The target is a Fido domain-containing protein from Deinococcus.

Target sequence: MTVYLTPGQVTALHDRALARYGGTPGLRDPGALASALAQPAMEAFGMQLYPSLPEKGAAYLFFLARNHPFVDGNKRTAYAASAIFLMVNGAGLSGPDDAVFTLVLDTAQGKHPDPRAVADALRPLVTLP

Starting minibinder sequence: VEEELREAFSALLERWRRRSSGGFSPFFPPSDLFEVFYEELRKEGPAAARRRLRNLRRALRRR

The two are predicted to dock like this:
């Protein structure tokens, strides 16, 4: 059974990132946060929209970066949420040091049109259990 | 339940370190990360904590 992150956990990750790296605190859009965090487990017609760990990690990354739920720290939170989701499910990340954070930056800038594009970029970096 | 969660979480974090490049470290020290994870889970009650423990242990058993 997949371990998902709760809104409280993601908010706590965000708050710790701000404490460490700075930025203006605040949850700008609670609905945007709830919507983003609902995506990794989403089903349609009895099928998971994001069935694999890389696809679920990509959903965290994409929707947190694009929905912009916090005042600051959305990119760092998207990175942390994706990485910690993979970690608590027994996966790892391998590749260039900044590859995933660059993917977050590109996603926030609209360079990846949907979560599938992000998943395609993320999958080669994920070491599966 | 707290000690068991800490053990499972630590084991998953150690697996992460073995399977990851050094540059993919989360923003936090490992002990700080568990406290974030557990503190929020504690608020959801003992049933949620036991469910999470079962799922973390399932993730650990996948090789």
């Amino acid at each position: 059974m997949t371990v998902y992150l709760t809104p409280g956990q993601v908010t706590a990750l965000h708050d710790r990132a701000l404490a460490r790296y700075g930025g203006t605190p605040g949850l700008r859009d609670p609905g945007a946060l709830a919507s983003a965090l609902a995506q990794p487990a989403m089903e349609a017609f009895g099928m998971q929209l994001y069935p694999s760990l890389p696809e679920k990690g990509a959903a965290y990354l994409f929707f947190l970066a694009r929905n912009h739920p916090f005042v600051d720290g959305n990119k760092r939170t998207a990175y942390a949420a994706s990485a910690i989701f993979l970690m608590v499910n027994g996966a790892g990340l391998s590749g260039p040091d900044d590859a995933v954070f660059t993917l977050v930056l590109d996603t926030a800038q609209g360079k990846h049109p949907d979560p599938r594009a992000v998943a395609d970029a993320l999958r080669p970096l994920v070491t599966l259990p | 339940v707290e000690e068991e969660l800490r053990e499972a979480f630590s084991a998953l974090l150690e697996r992460w370190r073995r399977r990851s490049s050094g540059g993919f470290s989360p923003f936090f020290p490992p002990s700080d990360l568990f406290e974030v994870f557990y503190e929020e889970l504690r608020k959801e009650g003992p049933a949620a904590a036991r469910r999470r423990l079962r799922n973390l242990r399932r993730a650990l058993r996948r090789r």

All structures here are computed, and all outcomes come from assessing their interfaces rather than from measurement.

The mutant Ser20→Trp/Ala59→Ser is about as good a predicted binder as the starting design, which remains the running best. In the binder's loop, Ser20 touches target Leu93 and hydrogen-bonds to its backbone. Tryptophan instead lies against target Met87 and Gly92 and bonds to the backbone of Ala91, while neighbouring binder residues gain backbone bonds. In helix 3, serine loosens Ala59's contact with target Asn89. Gains and losses may cancel.

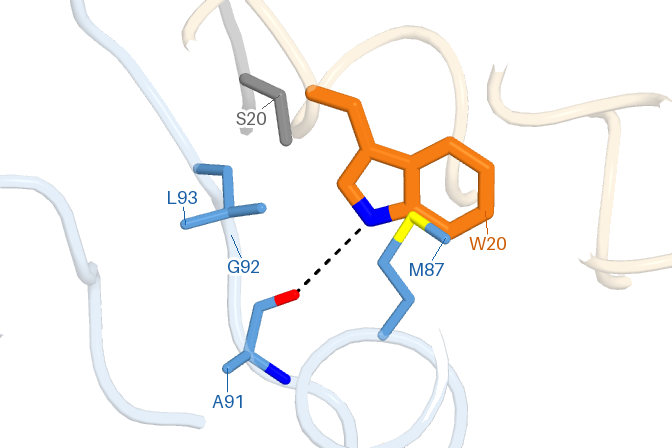
Ser20→Trp, with the old side chain in gray, the new in orange, and target Met87, Ala91, Gly92 and Leu93 in blue. Each close-up shows one of several predicted models, with close polar atoms joined by dashes; the discussion ignores those that don't recur across predictions.

Arg63→Ile gives a poorer predicted binder. The binder's terminal arginine only grazes target Pro129, yet the mutant cannot be placed reliably on the target. So slight a contact does not explain the loss.

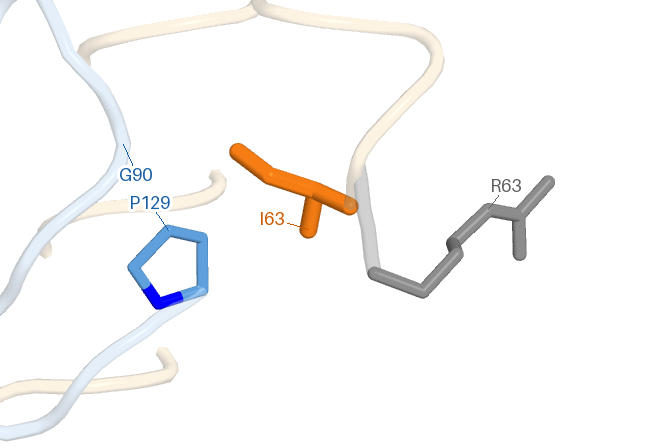
Arg63→Ile near target Gly90 and Pro129.

With Leu12→Val, the design is a poorer predicted binder. Leu12, in helix 1, rests against target Val88, whereas valine meets Met87 instead. The shorter side chain may lack the reach for Val88, and its β-branching is generally less suited to a helix.

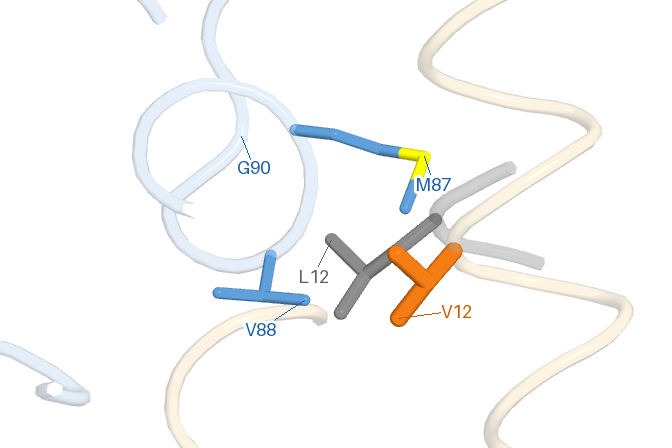
Leu12→Val beside target Met87, Val88 and Gly90.

Gly23→Asp/Phe24→Tyr leaves predicted binding about unchanged and is not carried forward. In the loop, tyrosine keeps Phe24's contacts with target Leu93, Ser94 and Val100 and adds a hydrogen bond to the backbone of Pro96. Gly23 brushes target Asp97, while the new aspartate finds no lasting partner. The site appears to accept either aromatic ring.

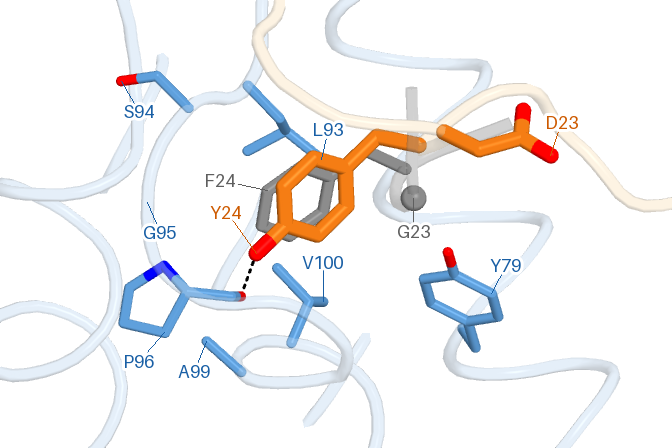
Gly23→Asp/Phe24→Tyr among target Leu93, Ser94, Pro96 and Val100.

The Ser20→Tyr mutant is a poorer predicted binder than the running best. Where serine bonds to the backbone of target Leu93, tyrosine leaves the binder's placement uncertain. Bulk alone is an unlikely reason, since the larger tryptophan is tolerated alongside Ala59→Ser; perhaps tyrosine finds no comparable alternative contacts.

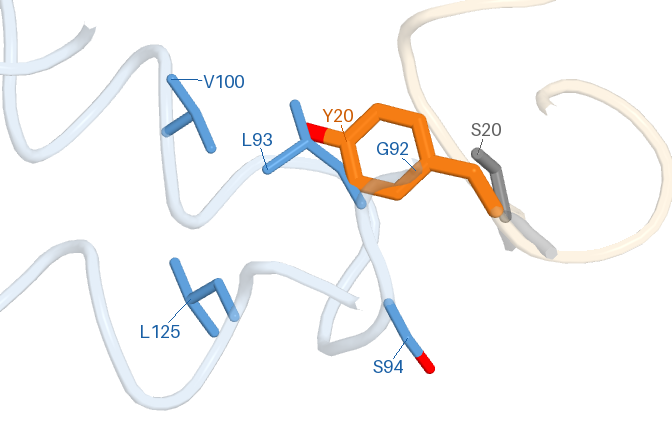
Ser20→Tyr laid onto the earlier design's pose, with target Gly92, Leu93 and Ser94.

Phe9→Leu/Arg19→Tyr makes a poorer predicted binder. Both positions lie in helix 1, where Phe9 covers target Met87 and Val88, and Arg19 hydrogen-bonds to target Thr127 and the backbones of Gly90 and Leu128. No dependable arrangement emerges for the mutant. Either the smaller nonpolar surface or the loss of arginine's hydrogen-bond donors could be responsible.

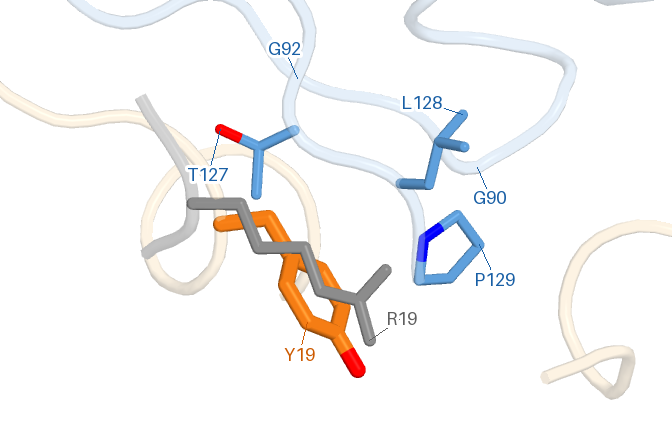
Arg19→Tyr with target Gly90, Thr127, Leu128 and Pro129.

Phe28→Trp/Glu40→Met yields a poorer predicted binder. The loop's Phe28 lies against target Leu13, Arg16 and Ala17, but tryptophan moves to Tyr79 and Ala80. In helix 2, methionine exchanges Glu40's contacts with target Gly8 and Ala12 for Leu5 and Val88. The whole binder shifts and its Trp16 loses target Leu86 and Met87, which may cost more than the new contacts return.

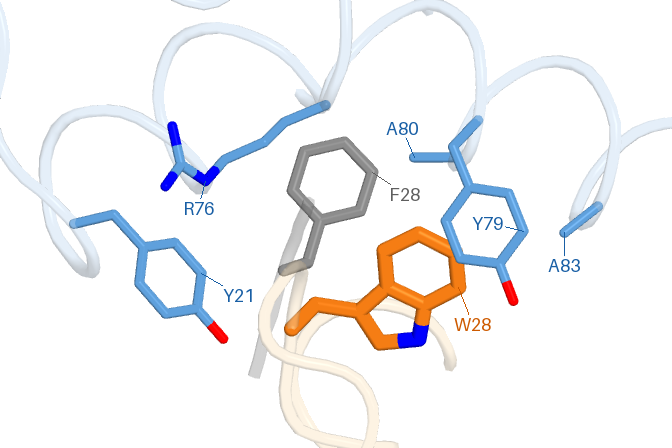
Phe28→Trp, with the old binder laid onto the new pose, near target Tyr21, Tyr79 and Ala80.

The mutant Pro26→Leu/Phe27→Ile is a better predicted binder and becomes the running best. Pro26 has no persistent partner, whereas leucine reaches from the loop to Ala83, Ile84 and Met87 on a target helix. Isoleucine retains Phe27's contacts with target Arg76 and Tyr79 and trades Tyr21 for Ala80. Covering more of this nonpolar surface plausibly helps, though neither mutation is tested alone.

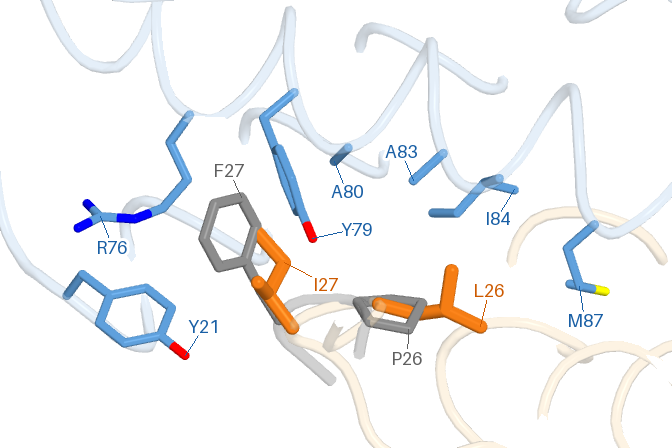
Pro26→Leu/Phe27→Ile with target Arg76, Tyr79, Ala80, Ala83, Ile84 and Met87.

Leu12→Asn produces a poorer predicted binder than this new running best. The polar amide gives up target Val88 and only skims Met87. The binder moves, and its Arg15, Trp16 and Arg19 lose contacts at target Gly90 and Ala91. Together with the valine result, this suggests that position 12 needs both leucine's reach and its nonpolar character.

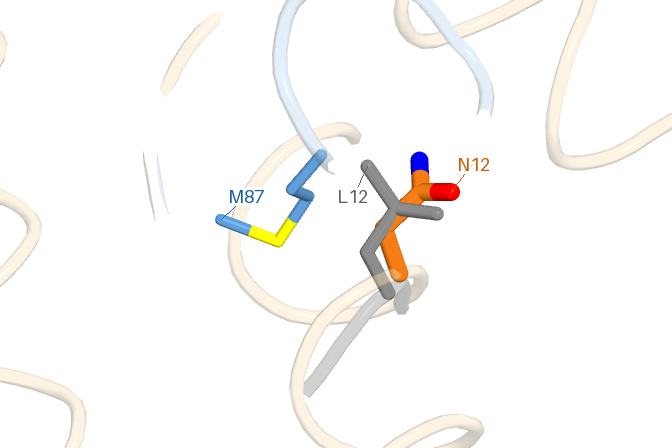
Leu12→Asn near target Met87, with the old binder laid onto the new pose.

With Glu40→Gln/Arg62→Phe, the design is a poorer predicted binder. Glutamine keeps Glu40's contacts with target Gly8 and Gln9 and adds Ala12. Near the binder's end, Arg62 lightly touches target residues including Met1 and Pro129, while phenylalanine settles on none. Removing the charges or exposing a nonpolar ring may hurt, but the contacts give no clear cause.

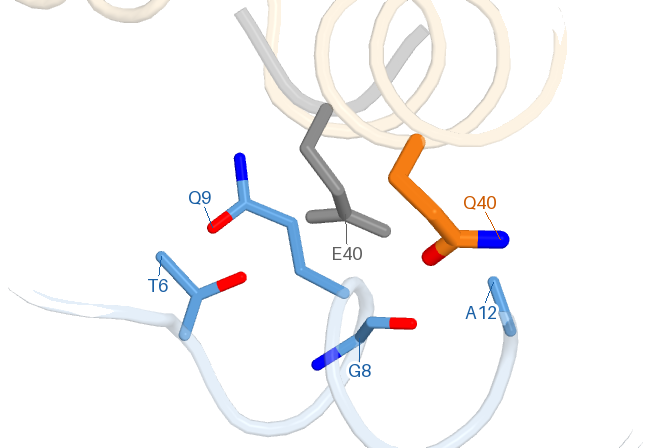
Glu40→Gln beside target Gly8, Gln9 and Ala12.

Trp16→Phe gives a poorer predicted binder. From helix 1, the indole spans target Ala83 and Met87 in a helix and Ala91, Gly92 and Leu93 in the following loop. Phenylalanine loses Ala83 and Ala91, so a single ring is probably too small to fill this site.

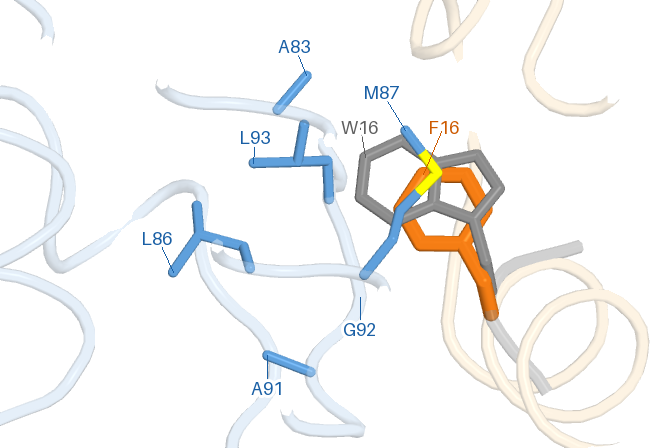
Trp16→Phe among target Ala83, Met87, Ala91, Gly92 and Leu93.

The Ser20→Lys mutant is a far poorer predicted binder. It replaces the small hydroxyl side chain beside target Leu93 with a long, charged one, and the complex has no trustworthy geometry. Like tyrosine, lysine may forfeit serine's fit without supplying a substitute.

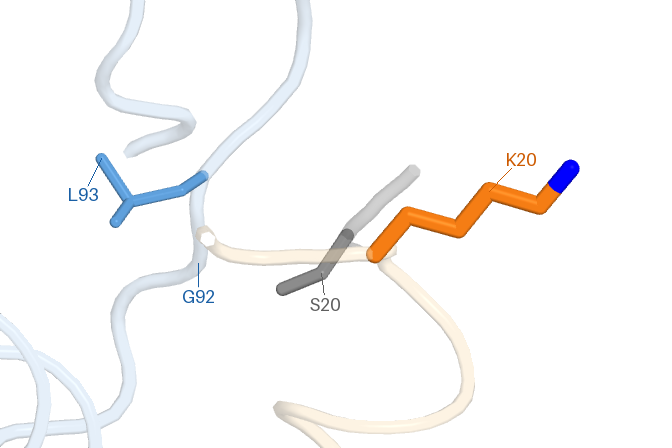
Ser20→Lys laid onto the earlier design's pose, beside target Gly92 and Leu93.

Leu33→Ile/Glu44→Met makes a better predicted binder, and both helix 2 mutations are carried forward. Isoleucine meets target Ile84 just as leucine does, and methionine drops Glu44's faint contact with target Thr6. Elsewhere, binder Arg52 gains hydrogen bonds to target Tyr4 and Gln9 while leaving Val3, and binder Leu56 reaches target Val88. The mutated sites explain little, so the benefit may be indirect, through the seating of helix 3.

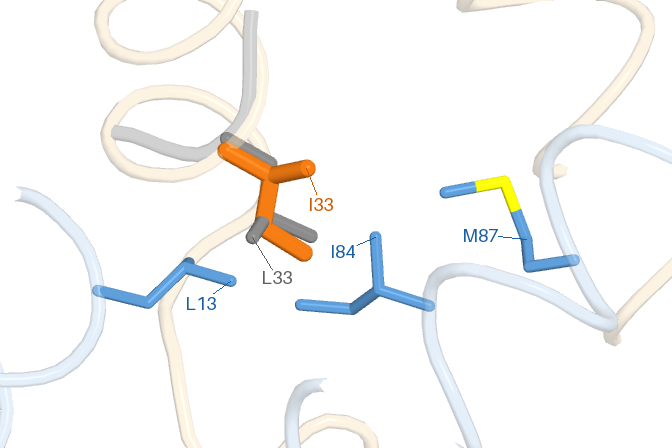
Leu33→Ile with target Leu13, Ile84 and Met87.

Trp16→Tyr/Glu35→Leu yields a far poorer predicted binder. Trp16 is surrounded by target Ala83, Leu86, Met87 and Ala91 through Leu93, whereas Glu35, in helix 2, scarcely reaches target Arg16. The mutant's position on the target is unresolved. The phenylalanine result makes loss of the indole the likelier cause, although Glu35→Leu may contribute.

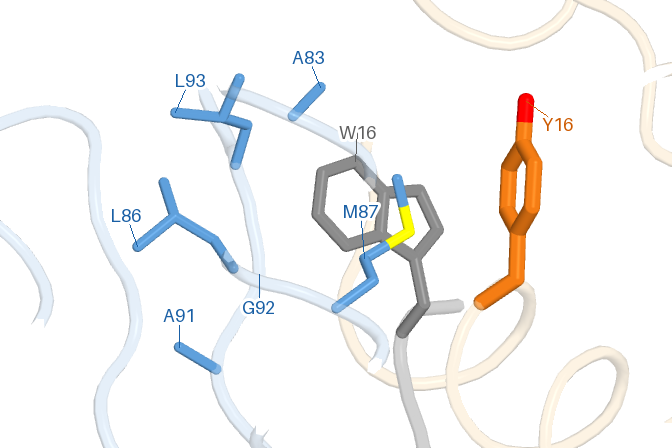
Trp16→Tyr among target Ala83, Leu86, Met87, Ala91 and Leu93.

With Arg52→Tyr, the design is a better predicted binder and takes over as the running best. From helix 3, arginine hydrogen-bonds to target Gln9 and the backbone of Tyr4. Tyrosine gives up the backbone bond, keeps the one to Gln9 and lies against target Val3. A ring tipped with a hydroxyl seems to suit this partly nonpolar, partly polar patch. Binder Asp32 also gains a salt bridge to target Arg20.

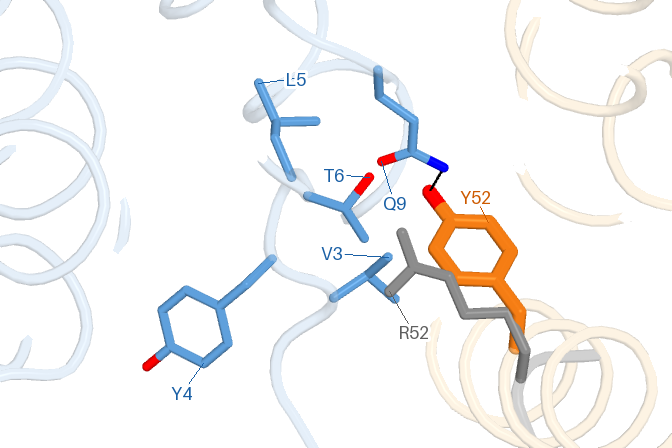
Arg52→Tyr beside target Val3, Tyr4 and Gln9.

The mutant Ser20→Asn/Phe34→Val is a far poorer predicted binder. Asparagine preserves serine's interactions with target Leu93 and adds a bond to the backbone of Ser94, but binder Trp16 loses target Leu86, Ala91 and Leu93. Position 34, in helix 2, has no regular target partner with either side chain, so any effect there probably acts through the binder's fold.

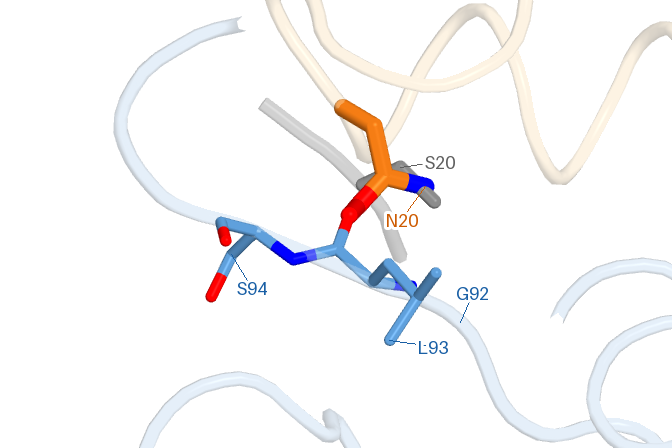
Ser20→Asn with target Gly92, Leu93 and Ser94.

Ser21→Asn/Phe37→Met produces a far poorer predicted binder. Ser21 pairs backbone to backbone with target Leu93, touches Ser94 and bonds to the backbone of Gly95; asparagine sustains none of this. In helix 2, methionine keeps Phe37's contacts with target Gln9 and Ile84 but loses Leu5. The binder shifts, possibly because its loop is less firmly tethered, though the mutations' effects cannot be separated.

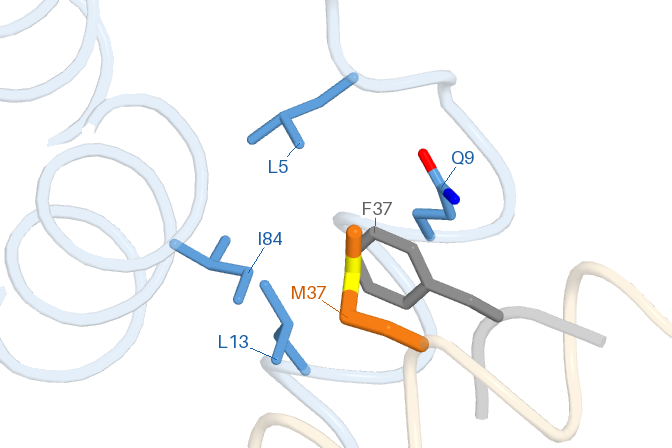
Phe37→Met among target Leu5, Gln9, Leu13 and Ile84.

Ser20→Asn alone gives a far poorer predicted binder. Here asparagine hardly meets target Leu93, and binder Arg19, Ser21 and Gly23 lose contacts with target Thr127, Ser94 and Asp97, respectively. The mutation thus suffices for a large loss without Phe34→Val, perhaps by disturbing the alignment of the surrounding loop.

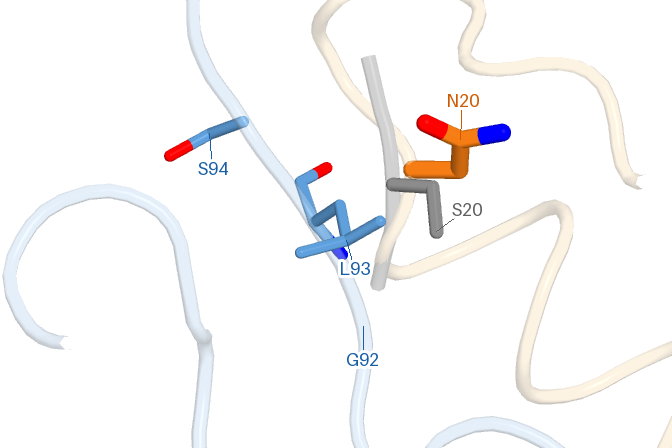
Ser20→Asn beside target Gly92, Leu93 and Ser94.

The best design overall carries Pro26→Leu/Phe27→Ile/Leu33→Ile/Glu44→Met/Arg52→Tyr. It is a far better predicted binder than the start, and its interface is modelled with confidence.

Final sequence: VEEELREAFSALLERWRRRSSGGFSLIFPPSDIFEVFYEELRKMGPAAARRYLRNLRRALRRR

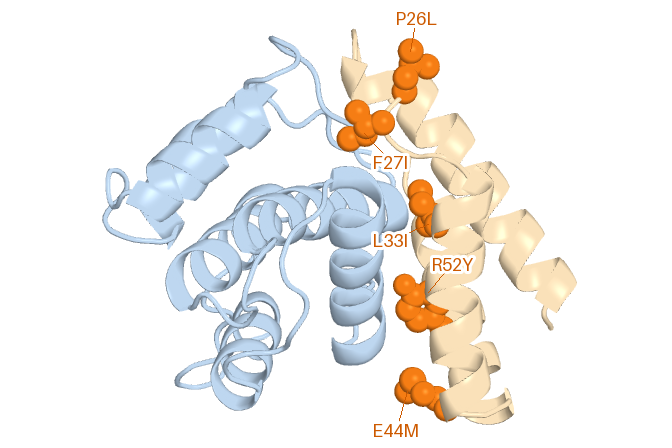
The whole final complex, with the target in pale blue, the binder in pale orange and the side chains that differ from the start as orange spheres.

The predictions favor a binder that covers the target's nonpolar surface around Ile84, Met87 and Val88 while hydrogen-bonding along the backbone from Gly90 to Gly95. In binder helix 1, that means leucine at 12 and tryptophan's broad ring at 16, with Arg19 supplying hydrogen bonds. In the loop, serines at 20 and 21 hold the target's backbone, and an aromatic ring at 24 covers target Leu93 and Val100. In helix 2, Asp32 pairs with target Arg16 and Arg20, while Phe37 and Glu40 meet target Gln9. In helix 3, tyrosine is preferred to arginine at 52, the only gain traced to a single mutation.

Binder Leu26 with Ile27, and Ile33 with Met44, are favored as pairs. Of these, only Ile33 is among the final model's clear contacts, so their value may lie partly in shaping the binder. The predictions disfavor shorter or polar side chains at 12, smaller rings at 16, asparagine, lysine or tyrosine at 20, and isoleucine in place of the terminal arginine. They also warn against adding contacts elsewhere at the price of unseating Trp16 or the serines that follow it.